Interviewer: The target is the NUDIX-family ADP-ribose pyrophosphatase YjhB from Kushneria: MRTIRRSIATAFINERHELLVIQPQAQGRFTLPRVAHEDERDPLDIVAGLSRTILGTTIDTREAMWIGRFSDLDDDQPELLEVAEVYVVPVTEASVDVRASGLPPAWAAINARPPADTLNSLVEIQILPALASVLGHGAPRPEDEPQPPAGE

The starting design is a 64-residue minibinder: MSEKEKEFKEALEYYLMLVKKMEGKLKEIYEFLKKVGPDYIEIYKEALYNFYKFYFNLFLSILQ

A model of the two together, with the target as the first chain:
């Protein structure tokens, strides 16, 4: 049966313009933190709950910025269309515990290509281009220039 | 080829790969929504809007 599922997702962005992604399943793809939203809860309360669960701390959700609603077929369930509303939440890396949820975290640079098959397709194809567009209007720094890969 | 030309070529190739994937996703979303019903067509319009809006800006960033 074809199903549409709605969710709230958070794009936690640190001071180096890196996106927090988590790995919900061992050896699975990294994705955004998200929670199903098929009820009447205030989206910002959900964002606050995600911040506590994922970062281990309370953040000021008044600085959360809705950047859009994005849809993609689920990577594993071909009859499931996910519709995610994405909120950007700025964080200071030193002020959060990205291991608080127990799920493996990673910081993905918004202006770099990810290694093949490491990110959920919604994130790689839609969220990262959207973040590059939105944050690029925030005056890119010279350190965003390409550099020789070190350790890559 | 200079390092600048190599970086530009690699960025353009990545961009074109993303465009192909997004076009495929738009087709999959459209076919899915046809089967669910016309009440959901706004989801497809929104996905198409996101593609044009964000990928145009991504292309501009490659051109510098």
């Amino acid at each position: 049966m074809r199903t549409i599922r709605r969710s709230i997702a958070t794009a936690f962005i640190n001071e180096r313009h890196e996106l927090l992604v988590i790995q919900p399943q061992a050896q699975g793809r990294f994705t955004l933190p998200r929670v199903a939203h098929e009820d009447e809860r205030d989206p910002l309360d959900i964002v606050a709950g995600l911040s506590r669960t994922i970062l281990g701390t309370t953040i000021d959700t008044r600085e959360a910025m809705w950047i859009g609603r994005f849809s993609d077929l689920d990577d594993d369930q071909p009859e499931l269309l996910e519709v995610a509303e994405v909120y950007v939440v700025p964080v200071t890396e030193a002020s959060v515990d990205v291991r608080a949820s127990g799920l493996p975290p990673a910081w993905a640079a918004i202006n770099a290509r990810p290694p093949a098959d490491t990110l959920n397709s919604l994130v790689e194809i839609q969220i990262l281009p959207a973040l590059a567009s939105v944050l690029g209007h925030g005056a890119p720094r010279p350190e965003d220039e390409p550099q020789p890969p070190a350790g890559e | 080829m200079s390092e600048k030309e190599k970086e530009f070529k690699e960025a353009l190739e990545y961009y074109l790969m993303l465009v192909k994937k997004m076009e495929g996703k738009l087709k999959e979303i459209y076919e899915f929504l046809k089967k669910v019903g016309p009440d959901y067509i706004e989801i497809y319009k929104e996905a198409l809007y996101n593609f044009y809006k964000f990928y145009f800006n991504l292309f501009l960033s490659i051109l510098q």

How does it sit?

Designer: Two binder helices lie across the target's strands, around I4, R69 to L73 and L81, and its helical stretch from I125 to S133. Every structure and binding effect here, however plausible, is computed rather than measured.

Interviewer: That design is the current lead. What about binder substitutions I29K+F32M? I29 touches target S71, and F32 nestles among target R2, L73, E79, L80 and L81.

Designer: The candidate is much less likely to bind, by the model, and has no reliable placement. Adding charge while removing a ring probably disrupts a largely hydrophobic patch.

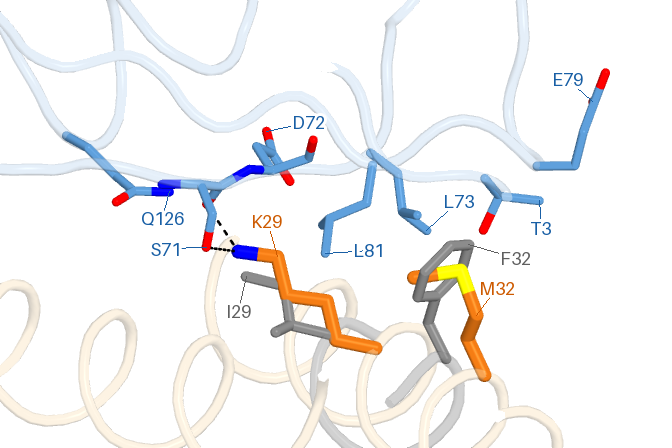
Binder I29K+F32M near target S71, L73 and L81, with old side chains gray, new ones orange and target residues blue. These views use one predicted model apiece and draw its polar contacts as dashes; only those that persist from model to model count as bonds in the text.

Interviewer: And M22I+F32K? M22 rests on target I125 and Q126, and F32 on that same patch.

Designer: Predicted binding is far weaker. I22 keeps its partners, but K32 reaches only target L73 and E79. Lysine seems a poor replacement for a ring among leucines, though its effect isn't isolated.

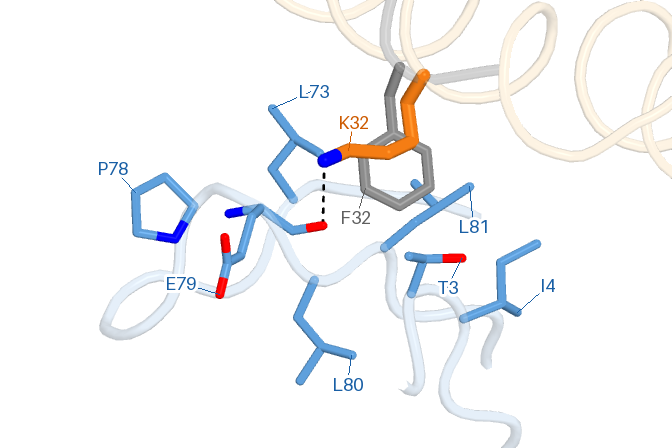
Binder F32K near target L73, E79, L80 and L81.

Interviewer: Y40 touches target I4, while F54 meets target F70, P129, A130 and S133. What does Y40R+F54H do?

Designer: Predicted binding is about the same, so the current lead stays. R40 keeps target I4 but approaches the target's positive R6. H54 gives up target F70 and P129 and hydrogen-bonds to S133, so gains and losses may cancel.

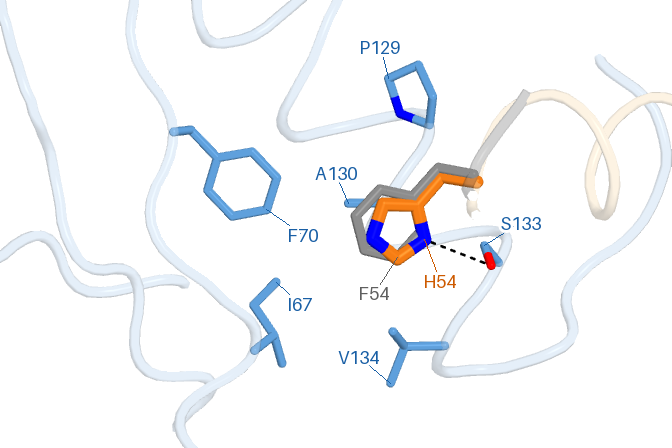
Binder F54H near target F70, P129, A130 and S133.

Interviewer: How about E10F+L18N? E10 makes a backbone hydrogen bond to target R113, and L18 grazes target E124 and I125.

Designer: It is predicted to bind more weakly. F10 lies against target R113 and P140 to P142, and binder K21 gains a salt bridge to target E124. Those gains don't explain the result; perhaps asparagine supports the helix less well than leucine.

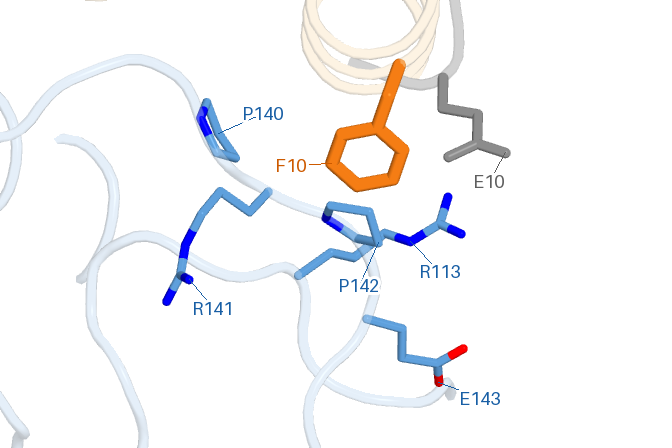
Binder E10F near target R113, P140, R141 and P142.

Interviewer: E28 and F32 both lean on target L73. What happens with E28D+F32M?

Designer: By the model, binding is less likely. Both still reach L73, but binder positions 32, 35 and 36 all lose target R2. Flexible methionine may brace this region less well than a flat ring.

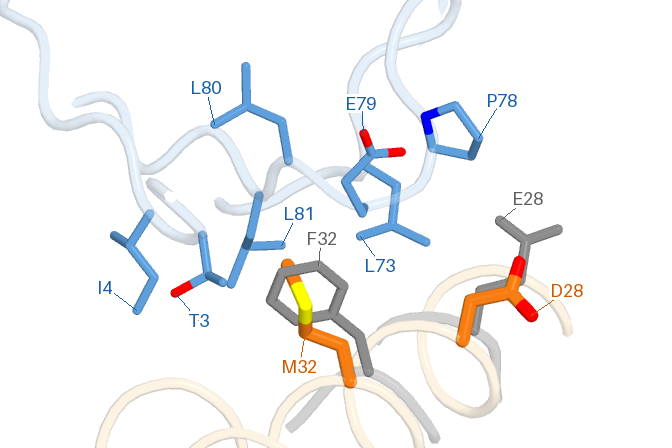
Binder E28D+F32M near target T3, L73 and L81.

Interviewer: Take Y14D+K21H, where Y14 lies against target R113 and K21 against target I125.

Designer: Predicted binding is weaker, although D14 forms a salt bridge with R113 and H21 keeps I125. An exposed charge pair may not repay the loss of tyrosine's broad surface.

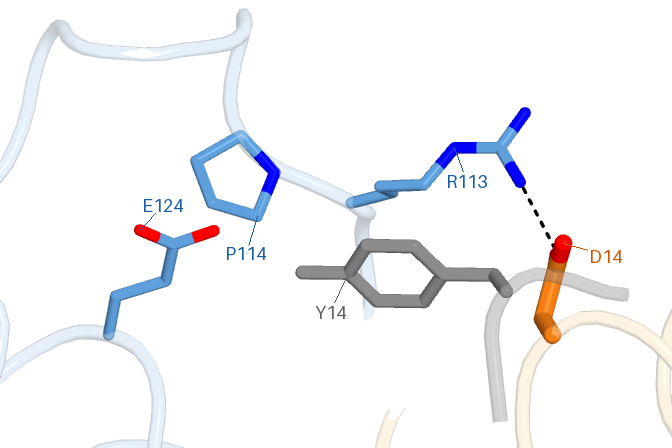
Binder Y14D near target R113, P114 and E124.

Interviewer: And E7V+L58F? E7 has no consistent partner, and L58 touches target P129.

Designer: The model finds it about as likely to bind, and neither substitution is kept. V7 stays unengaged. F58 adds target A132 while binder L33 loses target L81, possibly an even trade.

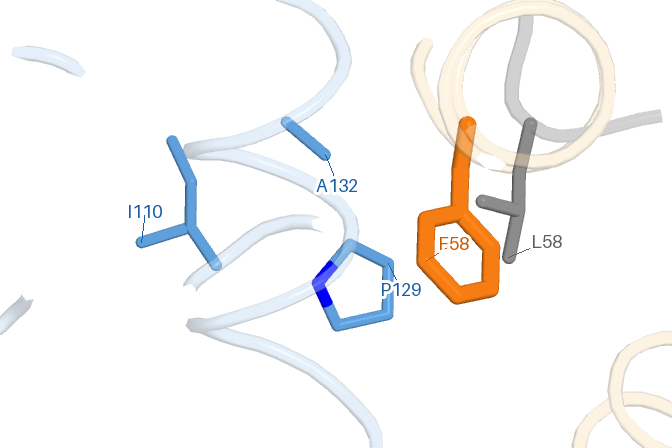
Binder L58F near target P129 and A132.

Interviewer: V36 touches target R2, and F54 spans target F70 and the helix bearing S133. What about V36W+F54M?

Designer: This candidate is predicted to bind much more weakly. W36 adds target I4, which binder I43 loses. M54 gains target Q126 but leaves F70 and S133. Tryptophan may crowd its neighbours, though either substitution could be responsible.

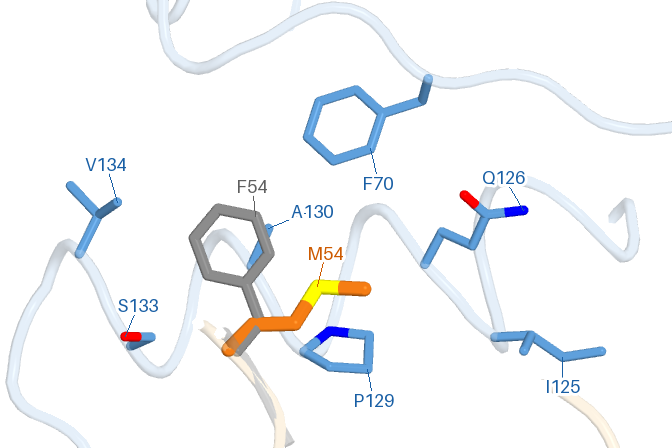
Binder F54M near target F70, Q126, P129 and A130.

Interviewer: What of I29L+N57H? I29 meets target S71, and N57 hydrogen-bonds to target S133.

Designer: Predicted binding is essentially unchanged, and the current lead stands. L29 also reaches target L81, while H57 touches S133 without the hydrogen bond. Position 29 apparently tolerates another aliphatic side chain.

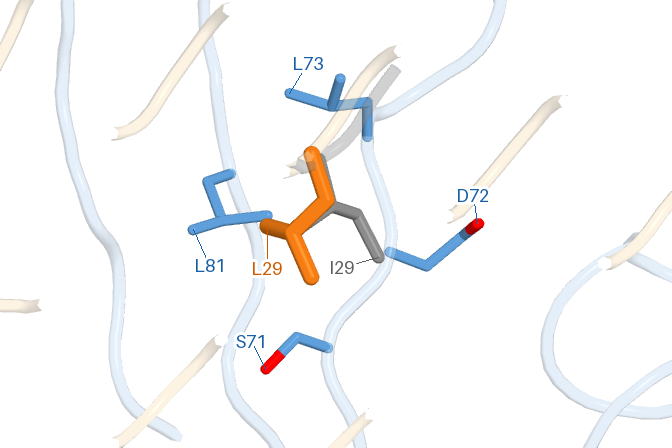
Binder I29L near target S71 and L81.

Interviewer: Consider K25R+F54I. K25 has a salt bridge to target D72 and a hydrogen bond to target S121; F54 covers target F70, P129, A130 and S133.

Designer: It is predicted to bind more tightly and becomes the current lead. R25 keeps the salt bridge and hydrogen-bonds to the backbone of target L73 instead of S121. I54 trades target S133 for Q126, and binder L58 gains target A132 and S133. Arginine's branched hydrogen-bonding head and isoleucine's compact shape may both help, but their contributions can't be separated.

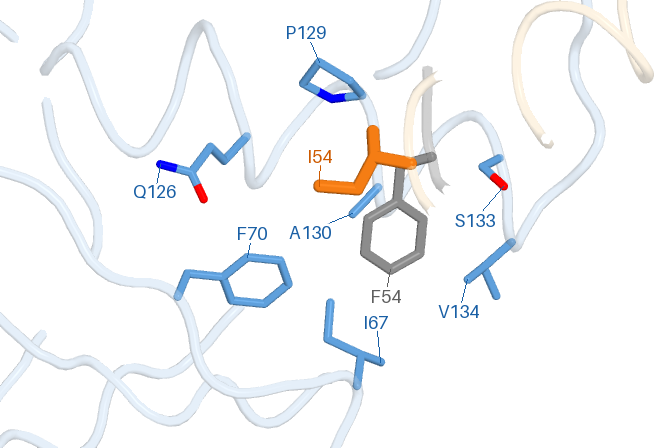
Binder F54I near target F70, Q126, P129 and A130.

Interviewer: From there, what does M22P+E46D do? M22 sits on target I125 and Q126, and E46 forms a salt bridge with target R69.

Designer: Binding is far less likely, by the model, which settles on no trustworthy arrangement. Proline lacks the backbone hydrogen a helix needs, so it plausibly distorts the binder's first helix.

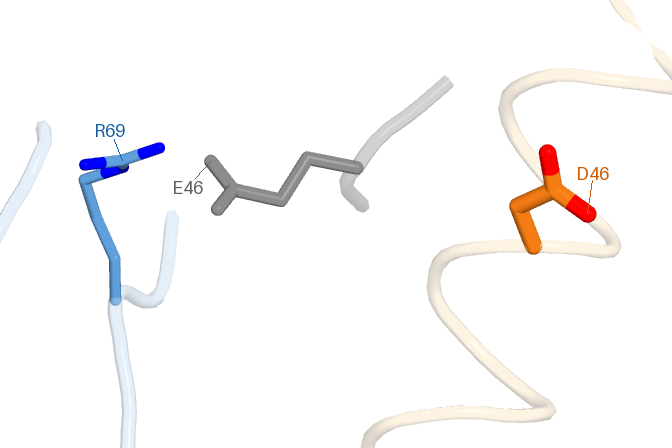
Binder E46D near target R69, overlaid on the current lead's pose.

Interviewer: And V36W+I54H? V36 meets target R2, and I54 target F70, Q126, P129 and A130.

Designer: Predicted binding is weaker. H54 hydrogen-bonds to target S133 but retains only A130 of those partners. W36 spreads onto target T3 and I4, and binder I43 again loses I4. Histidine was tolerated alongside Y40R, so I suspect tryptophan's bulk, the loss of isoleucine, or both.

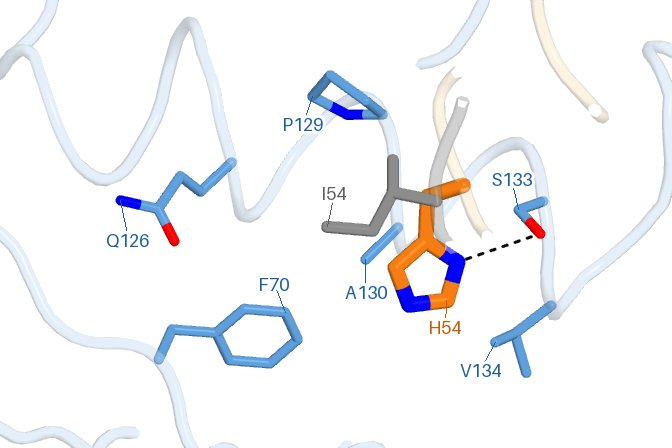
Binder I54H near target F70, A130 and S133.

Interviewer: Y14 rests on target R113, while R25 holds target D72 and the L73 backbone. How does Y14I+R25V fare?

Designer: The model makes it much less likely to bind, with no dependable pose to inspect. Valine cannot form arginine's polar links, and two beta-branched residues may also destabilize the helix.

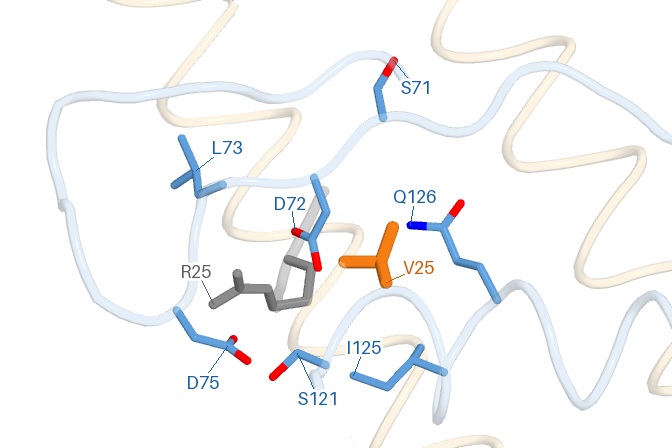
Binder R25V near target D72 and L73, overlaid on the current lead's pose.

Interviewer: What about Y40W+I43Y? Both existing residues touch target I4, and I43 also touches target V83.

Designer: It is predicted to bind far more weakly. W40 adds target R6; Y43 hydrogen-bonds to R6 and meets target R69 and V83, but leaves I4. The contacts offer no clear explanation, though larger rings may fit poorly against these strands.

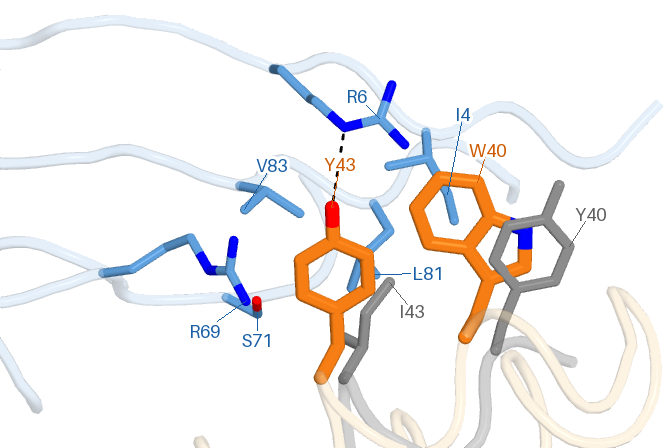
Binder Y40W+I43Y near target I4, R6, R69 and V83.

Interviewer: And E46W+I54S, with E46 paired to target R69 and I54 set between target F70 and the nearby helix?

Designer: Predicted binding is much weaker. W46 contacts target W66 and R69 without a salt bridge, and S54 touches only target P129. Losing a charge pair and hydrophobic coverage together is the likely cost.

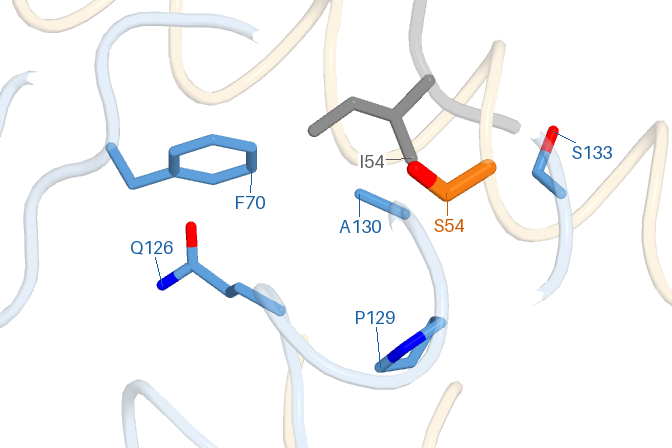
Binder I54S near target F70, P129 and A130.

Interviewer: How does M22W+E46D do? M22 contacts target I125 and Q126, and E46 both lies against and pairs with target R69.

Designer: That candidate is less likely to bind, by the model. W22 keeps its partners and D46 keeps only the salt bridge, while binder I54 loses target F70 and Q126. A bulkier residue at 22 or a shorter one at 46 may shift the fit.

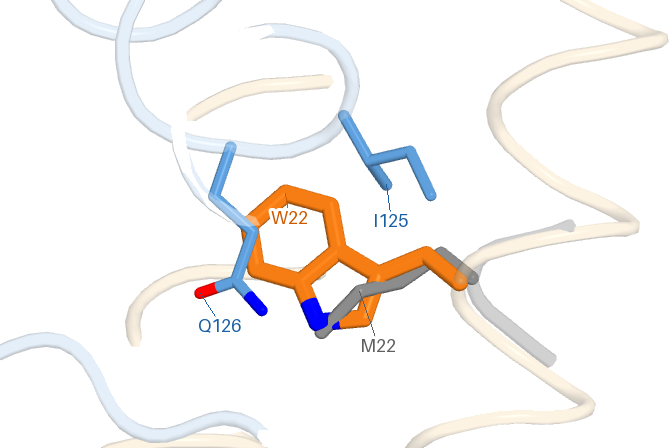
Binder M22W near target I125 and Q126.

Interviewer: Y14 touches target R113, and L58 target P129, A132 and S133. What does Y14W+L58Y give?

Designer: It is predicted to bind more weakly. W14 adds target P114 and E124, but Y58 loses target S133, and binder Y55 slips off target P129. Since phenylalanine was tolerated at 58, a ring alone seems an unlikely cause; the hydroxyl or W14 may matter.

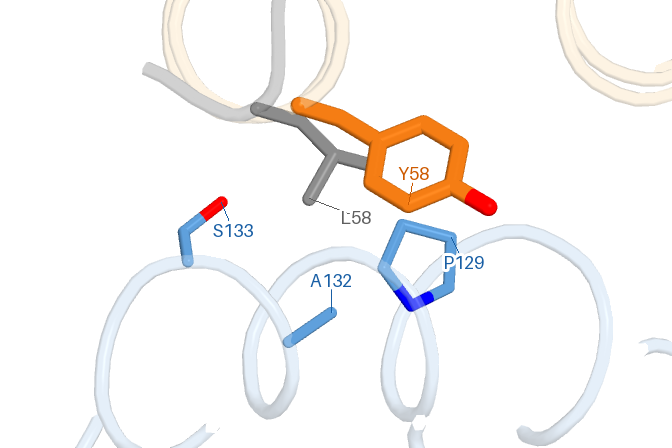
Binder L58Y near target P129, A132 and S133.

Interviewer: And E7K+A47T? In the current lead, E7 forms a salt bridge with target R141, and A47 has no regular partner.

Designer: Predicted binding is stronger, so both substitutions carry forward. K7 has no lasting target contact, and T47 only brushes target S71 and Q126. Binder Y14 gains target P114, while I54 loses target Q126. These small changes don't account for the improvement.

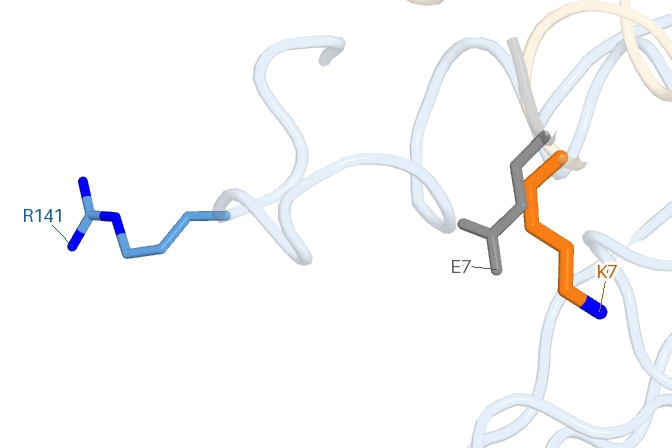
Binder E7K near target R141.

Interviewer: Which design comes out best overall?

Designer: The one carrying E7K+K25R+A47T+F54I, which is predicted to bind more tightly than the start and has a confidently modelled interface: MSEKEKKFKEALEYYLMLVKKMEGRLKEIYEFLKKVGPDYIEIYKETLYNFYKIYFNLFLSILQ

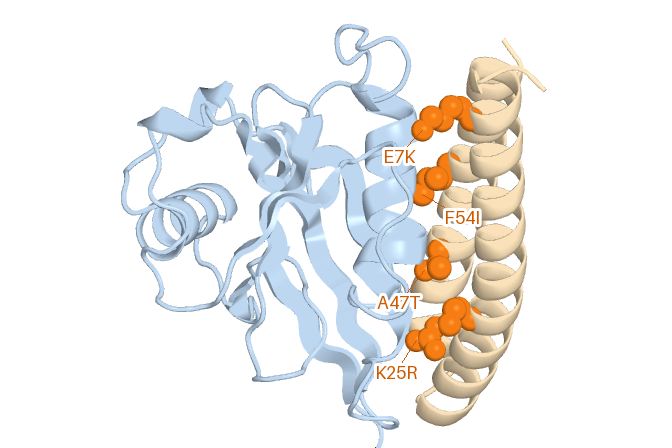
The final complex, with the target pale blue, the binder pale orange and the side chains of E7K+K25R+A47T+F54I as orange spheres.

Interviewer: So what does this target want from a binder?

Designer: The predictions favor well-fitted hydrophobic side chains on two surfaces. On the strand side, binder F32 covers target L73, L80 and L81, supported by isoleucine or leucine at 29 and by L33, while binder Y40 and I43 cover target I4. On the helical side, binder M22 meets target I125 and Q126, and binder I54, Y55 and L58 surround target P129.

They also favor arginine at binder 25 for target D72, glutamate at 46 for target R69, and tyrosine at 14 against target R113 and P114, with a hydrogen bond to E124. Binder N50 and Y55 hydrogen-bond to the target's backbone, though neither is varied. K7 and T47 belong to the best design without a clear structural reason.

The predictions argue against lysine at 29, losing the ring at 32, proline at 22, small residues at 25 or 54, and bulky aromatics at 22, 36, 43 or 46. Every candidate pairs two substitutions, so each preference is an inference, and extra contacts alone often fail to strengthen predicted binding.